Nanobody variants against the plasmid stabilization system protein ParE

A tyrosine projected from a helix of the target, the Bacteroidota protein ParE, offering a ring to lean on and a hydroxyl for hydrogen bonds. Around it lay charged side chains and a stretch of nonpolar surface. All structures and shifts in binding described here were computed, not measured.

Target sequence: MEVKVLWSDTALGQLEDIYSYYKEKASPTVARKIVKKLIEVSLILESNPMVGVLEPLLKGRVYGKEYRFLVEKNYKIIYCFNANIVEVMAVFDARQNPEKLKALTD

Starting nanobody (VHH): QVQLVESGGGLVQAGGSLRLSCAASGSTSRLYAMGWYRQAPGKQRELVAAILSIGDFDYGDFVKGRFTISRGNAKNTVYLQMNSLSVEDTAVYYCAAGGTLVSYLLPKYWGQGTQVTVSS

In silico complex, binder last:
Amino acid sequence: MEVKVLWSDTALGQLEDIYSYYKEKASPTVARKIVKKLIEVSLILESNPMVGVLEPLLKGRVYGKEYRFLVEKNYKIIYCFNANIVEVMAVFDARQNPEKLKALTD
Amino acid sequence: QVQLVESGGGLVQAGGSLRLSCAASGSTSRLYAMGWYRQAPGKQRELVAAILSIGDFDYGDFVKGRFTISRGNAKNTVYLQMNSLSVEDTAVYYCAAGGTLVSYLLPKYWGQGTQVTVSS
């Protein structure tokens, strides 16, 4: 199965926020390593797009659409899969208020 | 829209050097990170070098200090100086760009590529 993984503008912006945070708090080298690892984890979805856990906070919010997630350290990578396309919808610190996740469905 | 045009590729003997250039045109005021990727036949495309801001660079592990990325005087041009080339560096080299610090890892804009061939 040839699955394509795409990143939404929202998810890209969240990666940018993560990079900027760690560049300031640690170093550009640490920031690059973290961002690269998050992208690398998402590539698992090319061969196993259904591996992620169903996101209960988004269940039923969009008809016919199921959101799943992967975890890398403190970060959740939220995605959906349809028609051989995985779209990464969000990457966020799981310690944040999880109700903010519902904005993905607005 | 942004167009990226590469130049400077060609045939070179092992141990030799090449300098690649990439010029960006169009709506370039929002470009932030620029860099180079390469793809050899039958292999996945891989990062060679990127410049994010002054003093903020990223290089593929295989580069091992042999290549240097730089910007020209006008921020819309990047160069890749490639020294100590080996046959394993033979690939199509692509210029890539994006409008955010991390977009060099998921580039929005790509050039058409320039062939680099290293002969023994």

Numbering runs sequentially along each chain, not by an antibody scheme. The tyrosine was target Y19. In the binder's CDR2, L52 rested against it, while D56 hydrogen-bonded to it and formed salt bridges with target K23 and R32. The backbone of binder F57 bonded to target R32, and binder D58 paired with target R32 and K36. In CDR3, L101, V102, L105 and L106 together covered target W7, L15, E16, Y19, V35, K36 and I39.

Every change was made in the binder. Each mutant was compared with the parent, meaning the best design up to that point.

1. With D56→R + L106→W, the binder's predicted hold on the target loosened. No reliable pose emerged, so any reason is an inference. Arginine put a positive charge where aspartate had paired with target K23 and R32, and tryptophan may have been too bulky beside target W7 and I39. The starting design remained the parent.

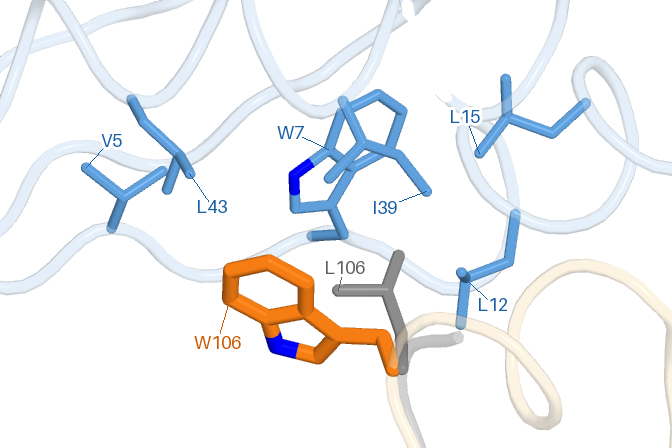
L106→W laid onto the parent's pose, with the old side chain gray, the new one orange and target residues including W7, L12 and I39 blue. These views use one predicted model apiece and draw its polar contacts as dashes; the text counts only contacts that most of the models share.

2. There was reason to expect that F57→I + L106→M made binding stronger. Binder position 57 kept its backbone bond to target R32, while methionine reached beyond target W7 and I39 to V5 and L43. The pose shifted, bringing binder T100 and L101 onto more nonpolar surface but breaking, among other contacts, the salt bridge from binder D56 to target R32. Broader nonpolar contact may have outweighed the losses. Both changes were carried forward.

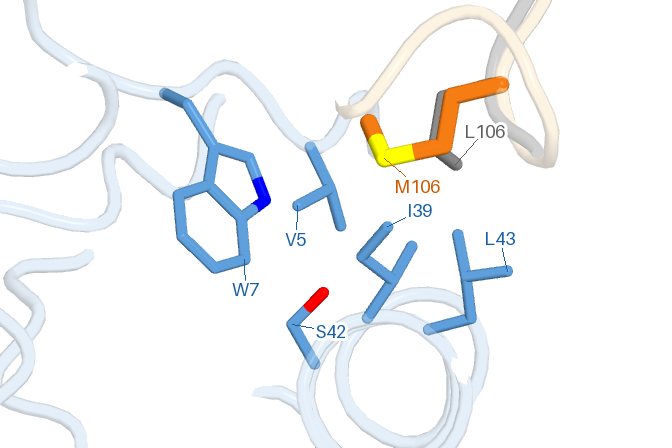
L106→M near target V5, W7, I39 and L43, with the old binder laid onto the new pose.

3. Next came Y32→K + M106→L, which gave a tighter predicted binder than the parent. In CDR1, Y32 had made no steady contact, whereas lysine formed a salt bridge with target E16. The restored leucine gave up target V5 and L43 but touched L12, and a shift in pose returned binder L52 to target Y19. The new charge pair plausibly helped, though it was not tested alone. This mutant became the parent.

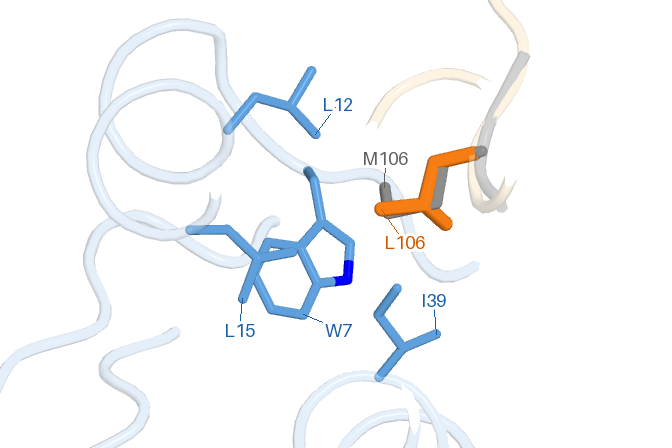
M106→L near target W7, L12, L15 and I39, with the old binder laid onto the new pose.

4. In the computational screen, L101→I + L105→I was predicted to weaken binding greatly. Both CDR3 isoleucines kept the leucines' partners, and I105 added target V35, so local contacts did not explain the result. Elsewhere, binder K32 lost target E16, and CDR2 lost packing against target K23 and P28. The parent was kept.

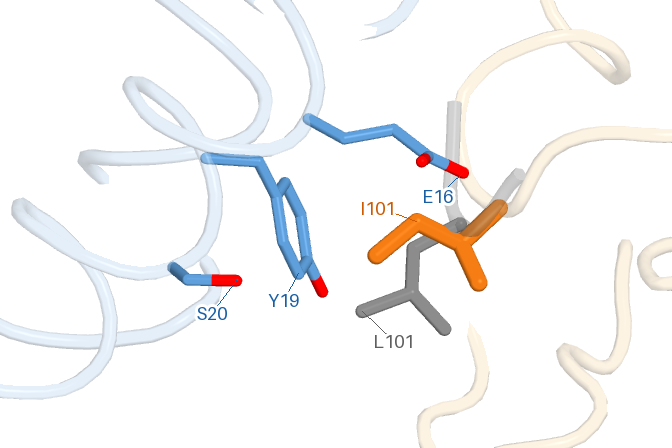
L101→I beside target E16, Y19 and S20.

5. With T100→H + L106→F, the modelled hold loosened sharply. In CDR3, histidine touched target L12 where threonine had touched E16, and binder V102 also lost its packing against target E16. Phenylalanine kept leucine's partners. A poorer fit around the glutamate may have been the cost, and neither change was retained.

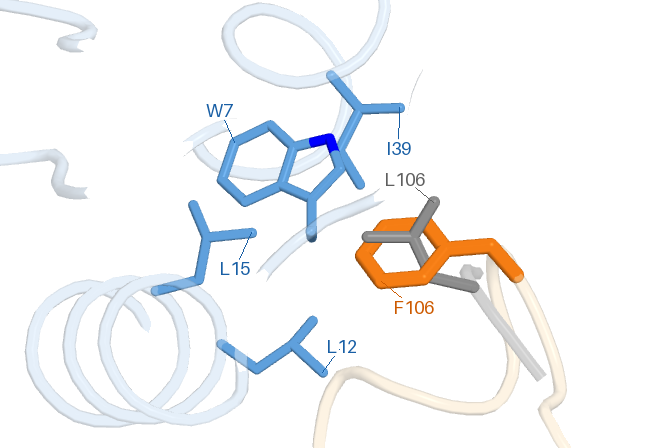
L106→F among target W7, L12, L15 and I39.

6. K32→E + V102→I was expected to make binding much weaker. Reversing the CDR1 charge removed the salt bridge to target E16 and probably introduced repulsion. The larger isoleucine still met target L15, Y19 and V35, but held E16 by a backbone hydrogen bond instead of packing. The parent stood.

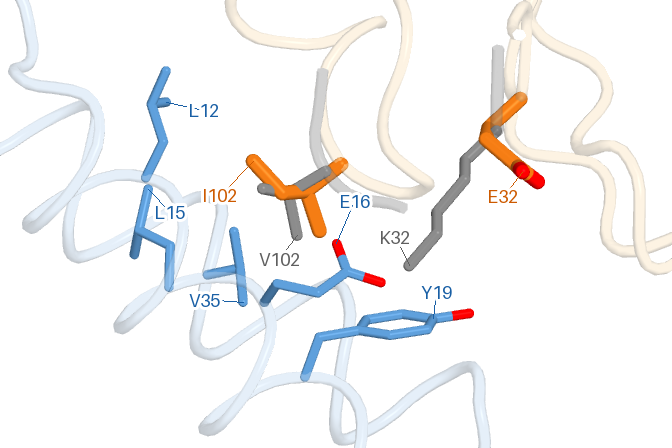
K32→E + V102→I with target L15, E16, Y19 and V35.

7. The mutant L52→F + D58→T was a far looser predicted binder than the parent, and was set aside. Its placement was uncertain. In CDR2, threonine lacked the charge that had paired with target R32 and K36, and phenylalanine may have crowded target Y19, where leucine had rested.

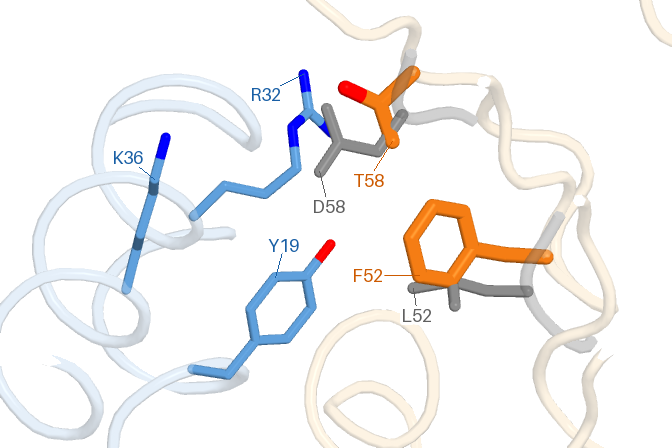
L52→F + D58→T with target Y19, R32 and K36.

8. The screen predicted that L105→I + L106→D would weaken binding severely, and gave no dependable structure. Binder L105 had lain against target K36 and I39, and binder L106 among target W7, L12 and I39. Burying a carboxylate in such nonpolar surroundings is usually costly, although the isoleucine, also present in mutant 4, may have contributed. The parent was unchanged.

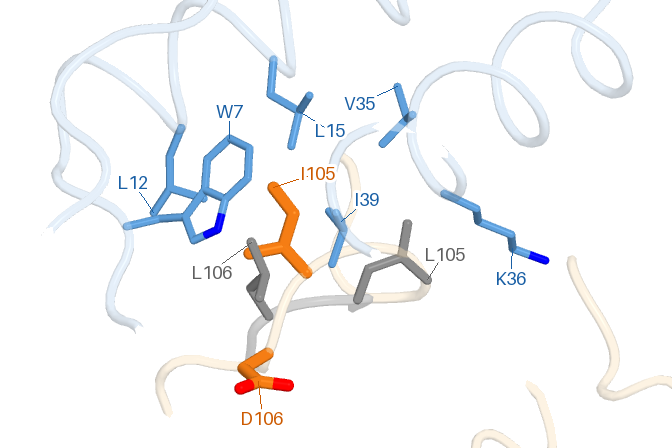
L105→I + L106→D laid onto the parent's pose, near target W7, L12, K36 and I39.

9. With T100→I + L101→K, the computed hold became much looser. The mutant could not be placed with confidence. Binder T100 had touched target E16, and binder L101 had covered target E16 and Y19. Lysine may have replaced that packing poorly despite the nearby acid. Both changes were dropped.

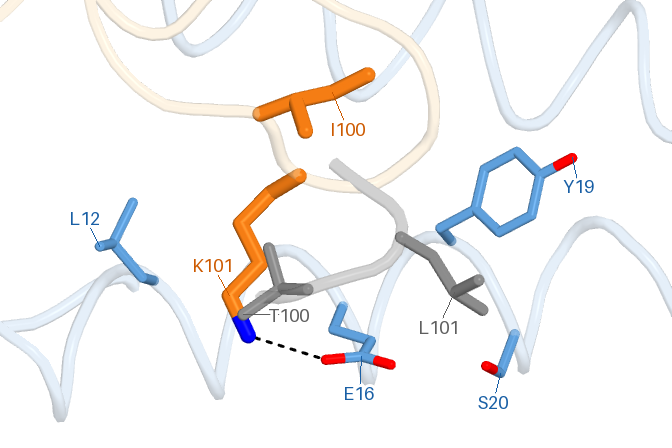
T100→I + L101→K near target L12, E16, Y19 and S20.

10. There was reason to expect far weaker binding from K32→Y + L105→T. No clear pose was found, but tyrosine could not supply lysine's salt bridge to target E16, and threonine offered less nonpolar surface than leucine to target K36 and I39. The parent stayed.

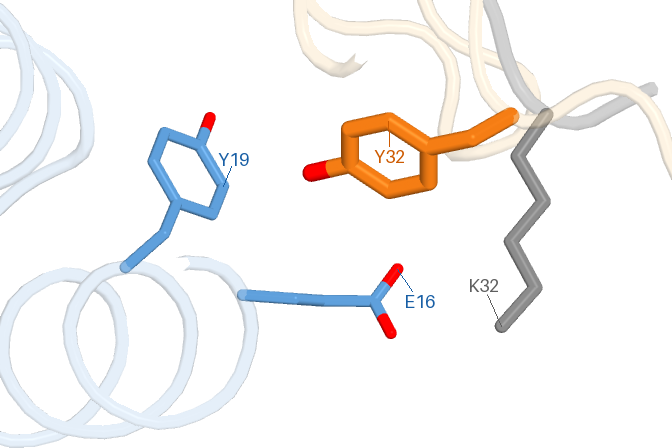
K32→Y laid onto the parent's pose, beside target E16 and Y19.

11. The pair under evaluation was I54→D + I57→T, and the result was a tighter predicted binder than the parent. In CDR2, I54 had simply leaned on target K23, whereas aspartate added a salt bridge to it and a hydrogen bond to target Y19. Binder D56 moved its salt bridge from target K23 to R32, and binder T57 kept the backbone bond to that arginine. Spreading acids across this basic patch probably helped, though threonine's share was not isolated. This mutant became the parent.

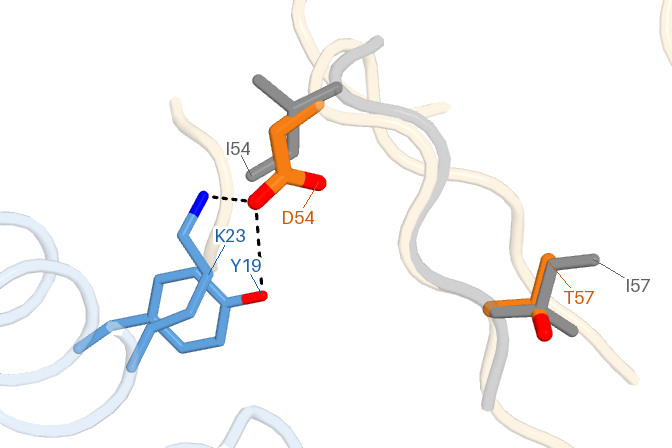
I54→D + I57→T with target Y19 and K23.

12. In the screen, T57→I + Y104→R was predicted to weaken binding greatly, leaving the pose unresolved. Binder Y104, in CDR3, had only grazed target R32 and K36, and an arginine there may have been repelled by both. Isoleucine at binder position 57 had supported the backbone bond in earlier parents, making it the less likely cause. Neither change was kept.

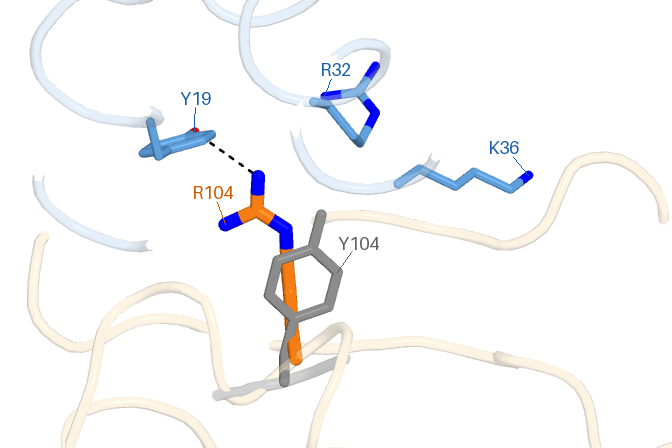
Y104→R near target Y19, R32 and K36.

13. With D58→Q + T100→R, the predicted hold slackened greatly. Glutamine still touched target R32 but lost the salt bridges to it and to target K36. Arginine reached target L12 and G13 and paired with E16, yet binder K32 lost that same partner, and binder L52 and D54 lost their contacts with target Y19. The new salt bridge apparently only replaced an existing one. The parent was retained.

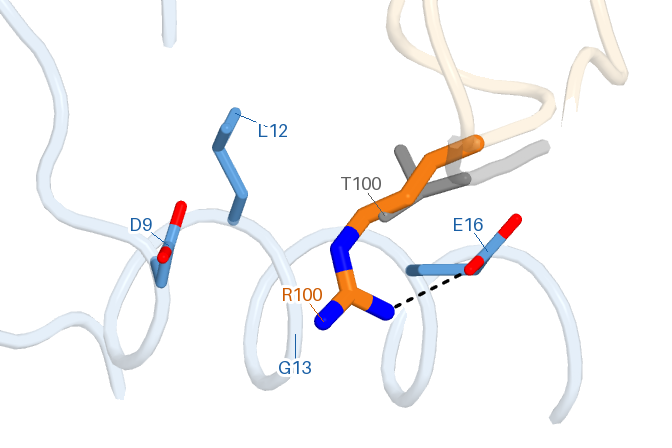
T100→R near target D9, L12, G13 and E16.

14. D56→G + D58→G was expected to make binding far weaker, and yielded no trustworthy pose. Glycines removed the side chains that had bonded to target Y19, R32 and K36, and probably made CDR2 more flexible as well. The parent stood.

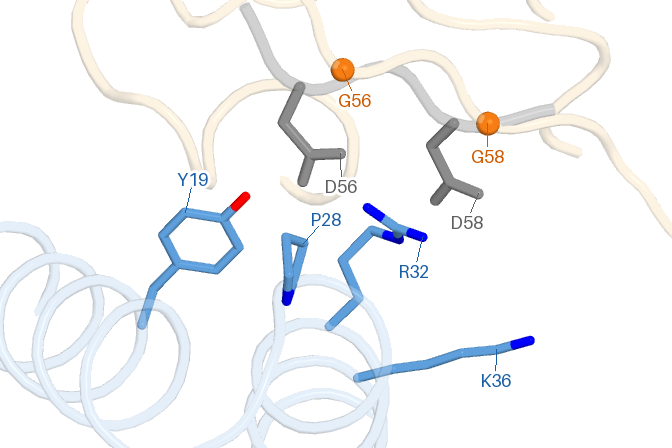
D56→G + D58→G with target Y19, P28, R32 and K36.

15. Evaluation of T100→E + L101→Y gave a looser predicted binder than the parent. Glutamate stayed against target E16, bringing like charges together. Tyrosine kept target Y19 and reached R32 and V35, but gave up leucine's packing and backbone bond with target E16. Binder K32 lost its salt bridge, and binder L52 and D54 lost target Y19. These losses seemingly outweighed the gains, and the mutant was discarded.

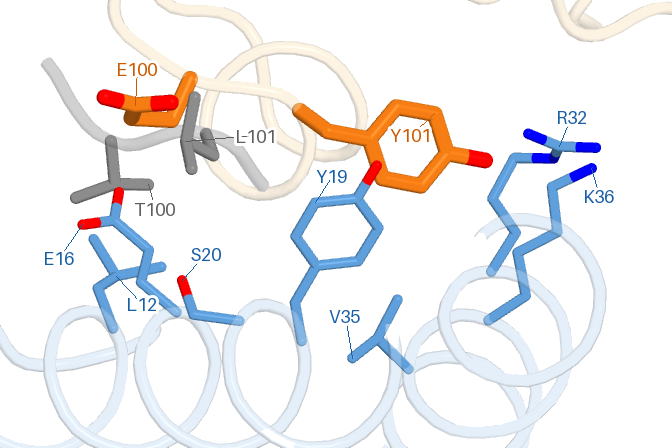
T100→E + L101→Y near target E16, Y19, R32 and V35.

16. The screen predicted a large loss of binding for L52→F + V102→H, with no settled pose. Valine had nestled among target L15, E16, Y19 and V35, a space probably ill suited to a larger, polar ring. Phenylalanine may again have crowded target Y19. The parent remained.

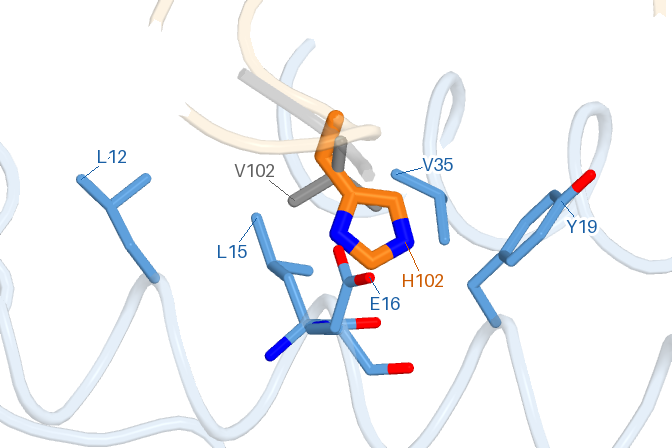
V102→H among target L15, E16, Y19 and V35.

17. With D56→R + T100→M, the modelled hold weakened sharply, and the new contacts could not be assigned reliably. As in mutant 1, arginine replaced an acid that had paired with target R32, which suggests repulsion. Methionine may also have disturbed threonine's place beside target E16. Neither change went forward.

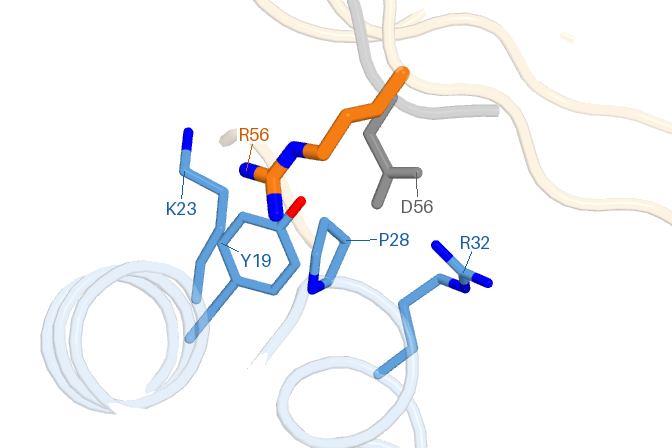
D56→R laid onto the parent's pose, near target Y19, K23, P28 and R32.

18. There was reason to expect that T100→G + Y104→D made binding much weaker. Glycine removed the side chain that had touched target E16 and may have loosened CDR3. Aspartate might have seemed a match for target R32 and K36, which tyrosine had brushed, but without a credible pose the cause stayed open. The parent was kept.

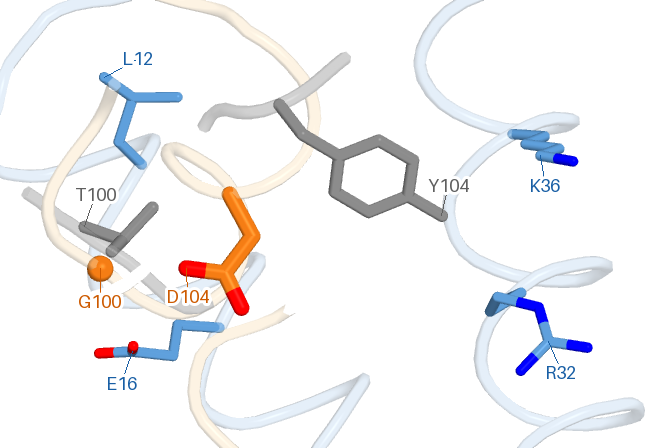
T100→G + Y104→D laid onto the parent's pose, near target L12, E16, R32 and K36.

The best design overall was mutant 11, which differed from the start by Y32→K + I54→D + F57→T. It was predicted to bind far more strongly than the start, and its interface was modelled with confidence.

Final sequence: QVQLVESGGGLVQAGGSLRLSCAASGSTSRLKAMGWYRQAPGKQRELVAAILSDGDTDYGDFVKGRFTISRGNAKNTVYLQMNSLSVEDTAVYYCAAGGTLVSYLLPKYWGQGTQVTVSS

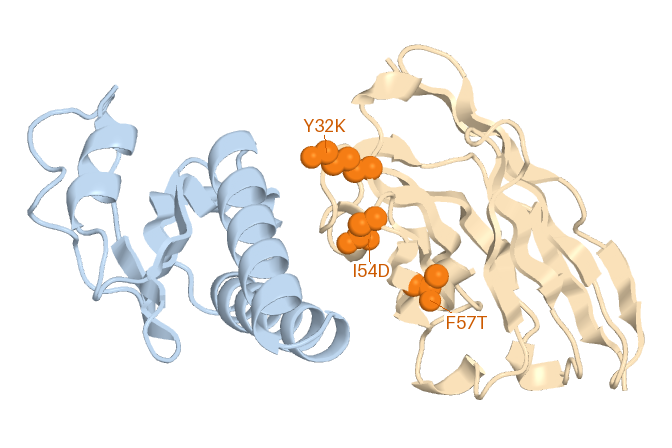
The whole final complex, with the target pale blue, the binder pale orange and the side chains that differ from the start as orange spheres.

The predictions favored a binder that matched each region of the site. In CDR2, they favored aspartates at 54, 56 and 58 facing target K23, R32 and K36. Binder D54 and D56 also hydrogen-bonded to target Y19, binder L52 rested against it, and binder position 57 contributed through its backbone. In CDR1, they favored a lysine at 32 to pair with target E16. In CDR3, they favored threonine at 100 beside that glutamate, a compact valine at 102, and leucines at 101, 105 and 106 over the surface running from target Y19 to I39 and W7.

Because changes came in pairs, these single-position preferences remain inferences. The predictions disfavored mutants that removed or reversed the matched charges, placed rings at binder positions 52, 101, 102 or 106, put charge into the nonpolar contacts, or replaced binder T100 or Y104. Even exchanging binder L101 and L105 together for isoleucines was predicted to be costly, so this target appeared to select for side-chain shape as well as charge and hydrophobicity.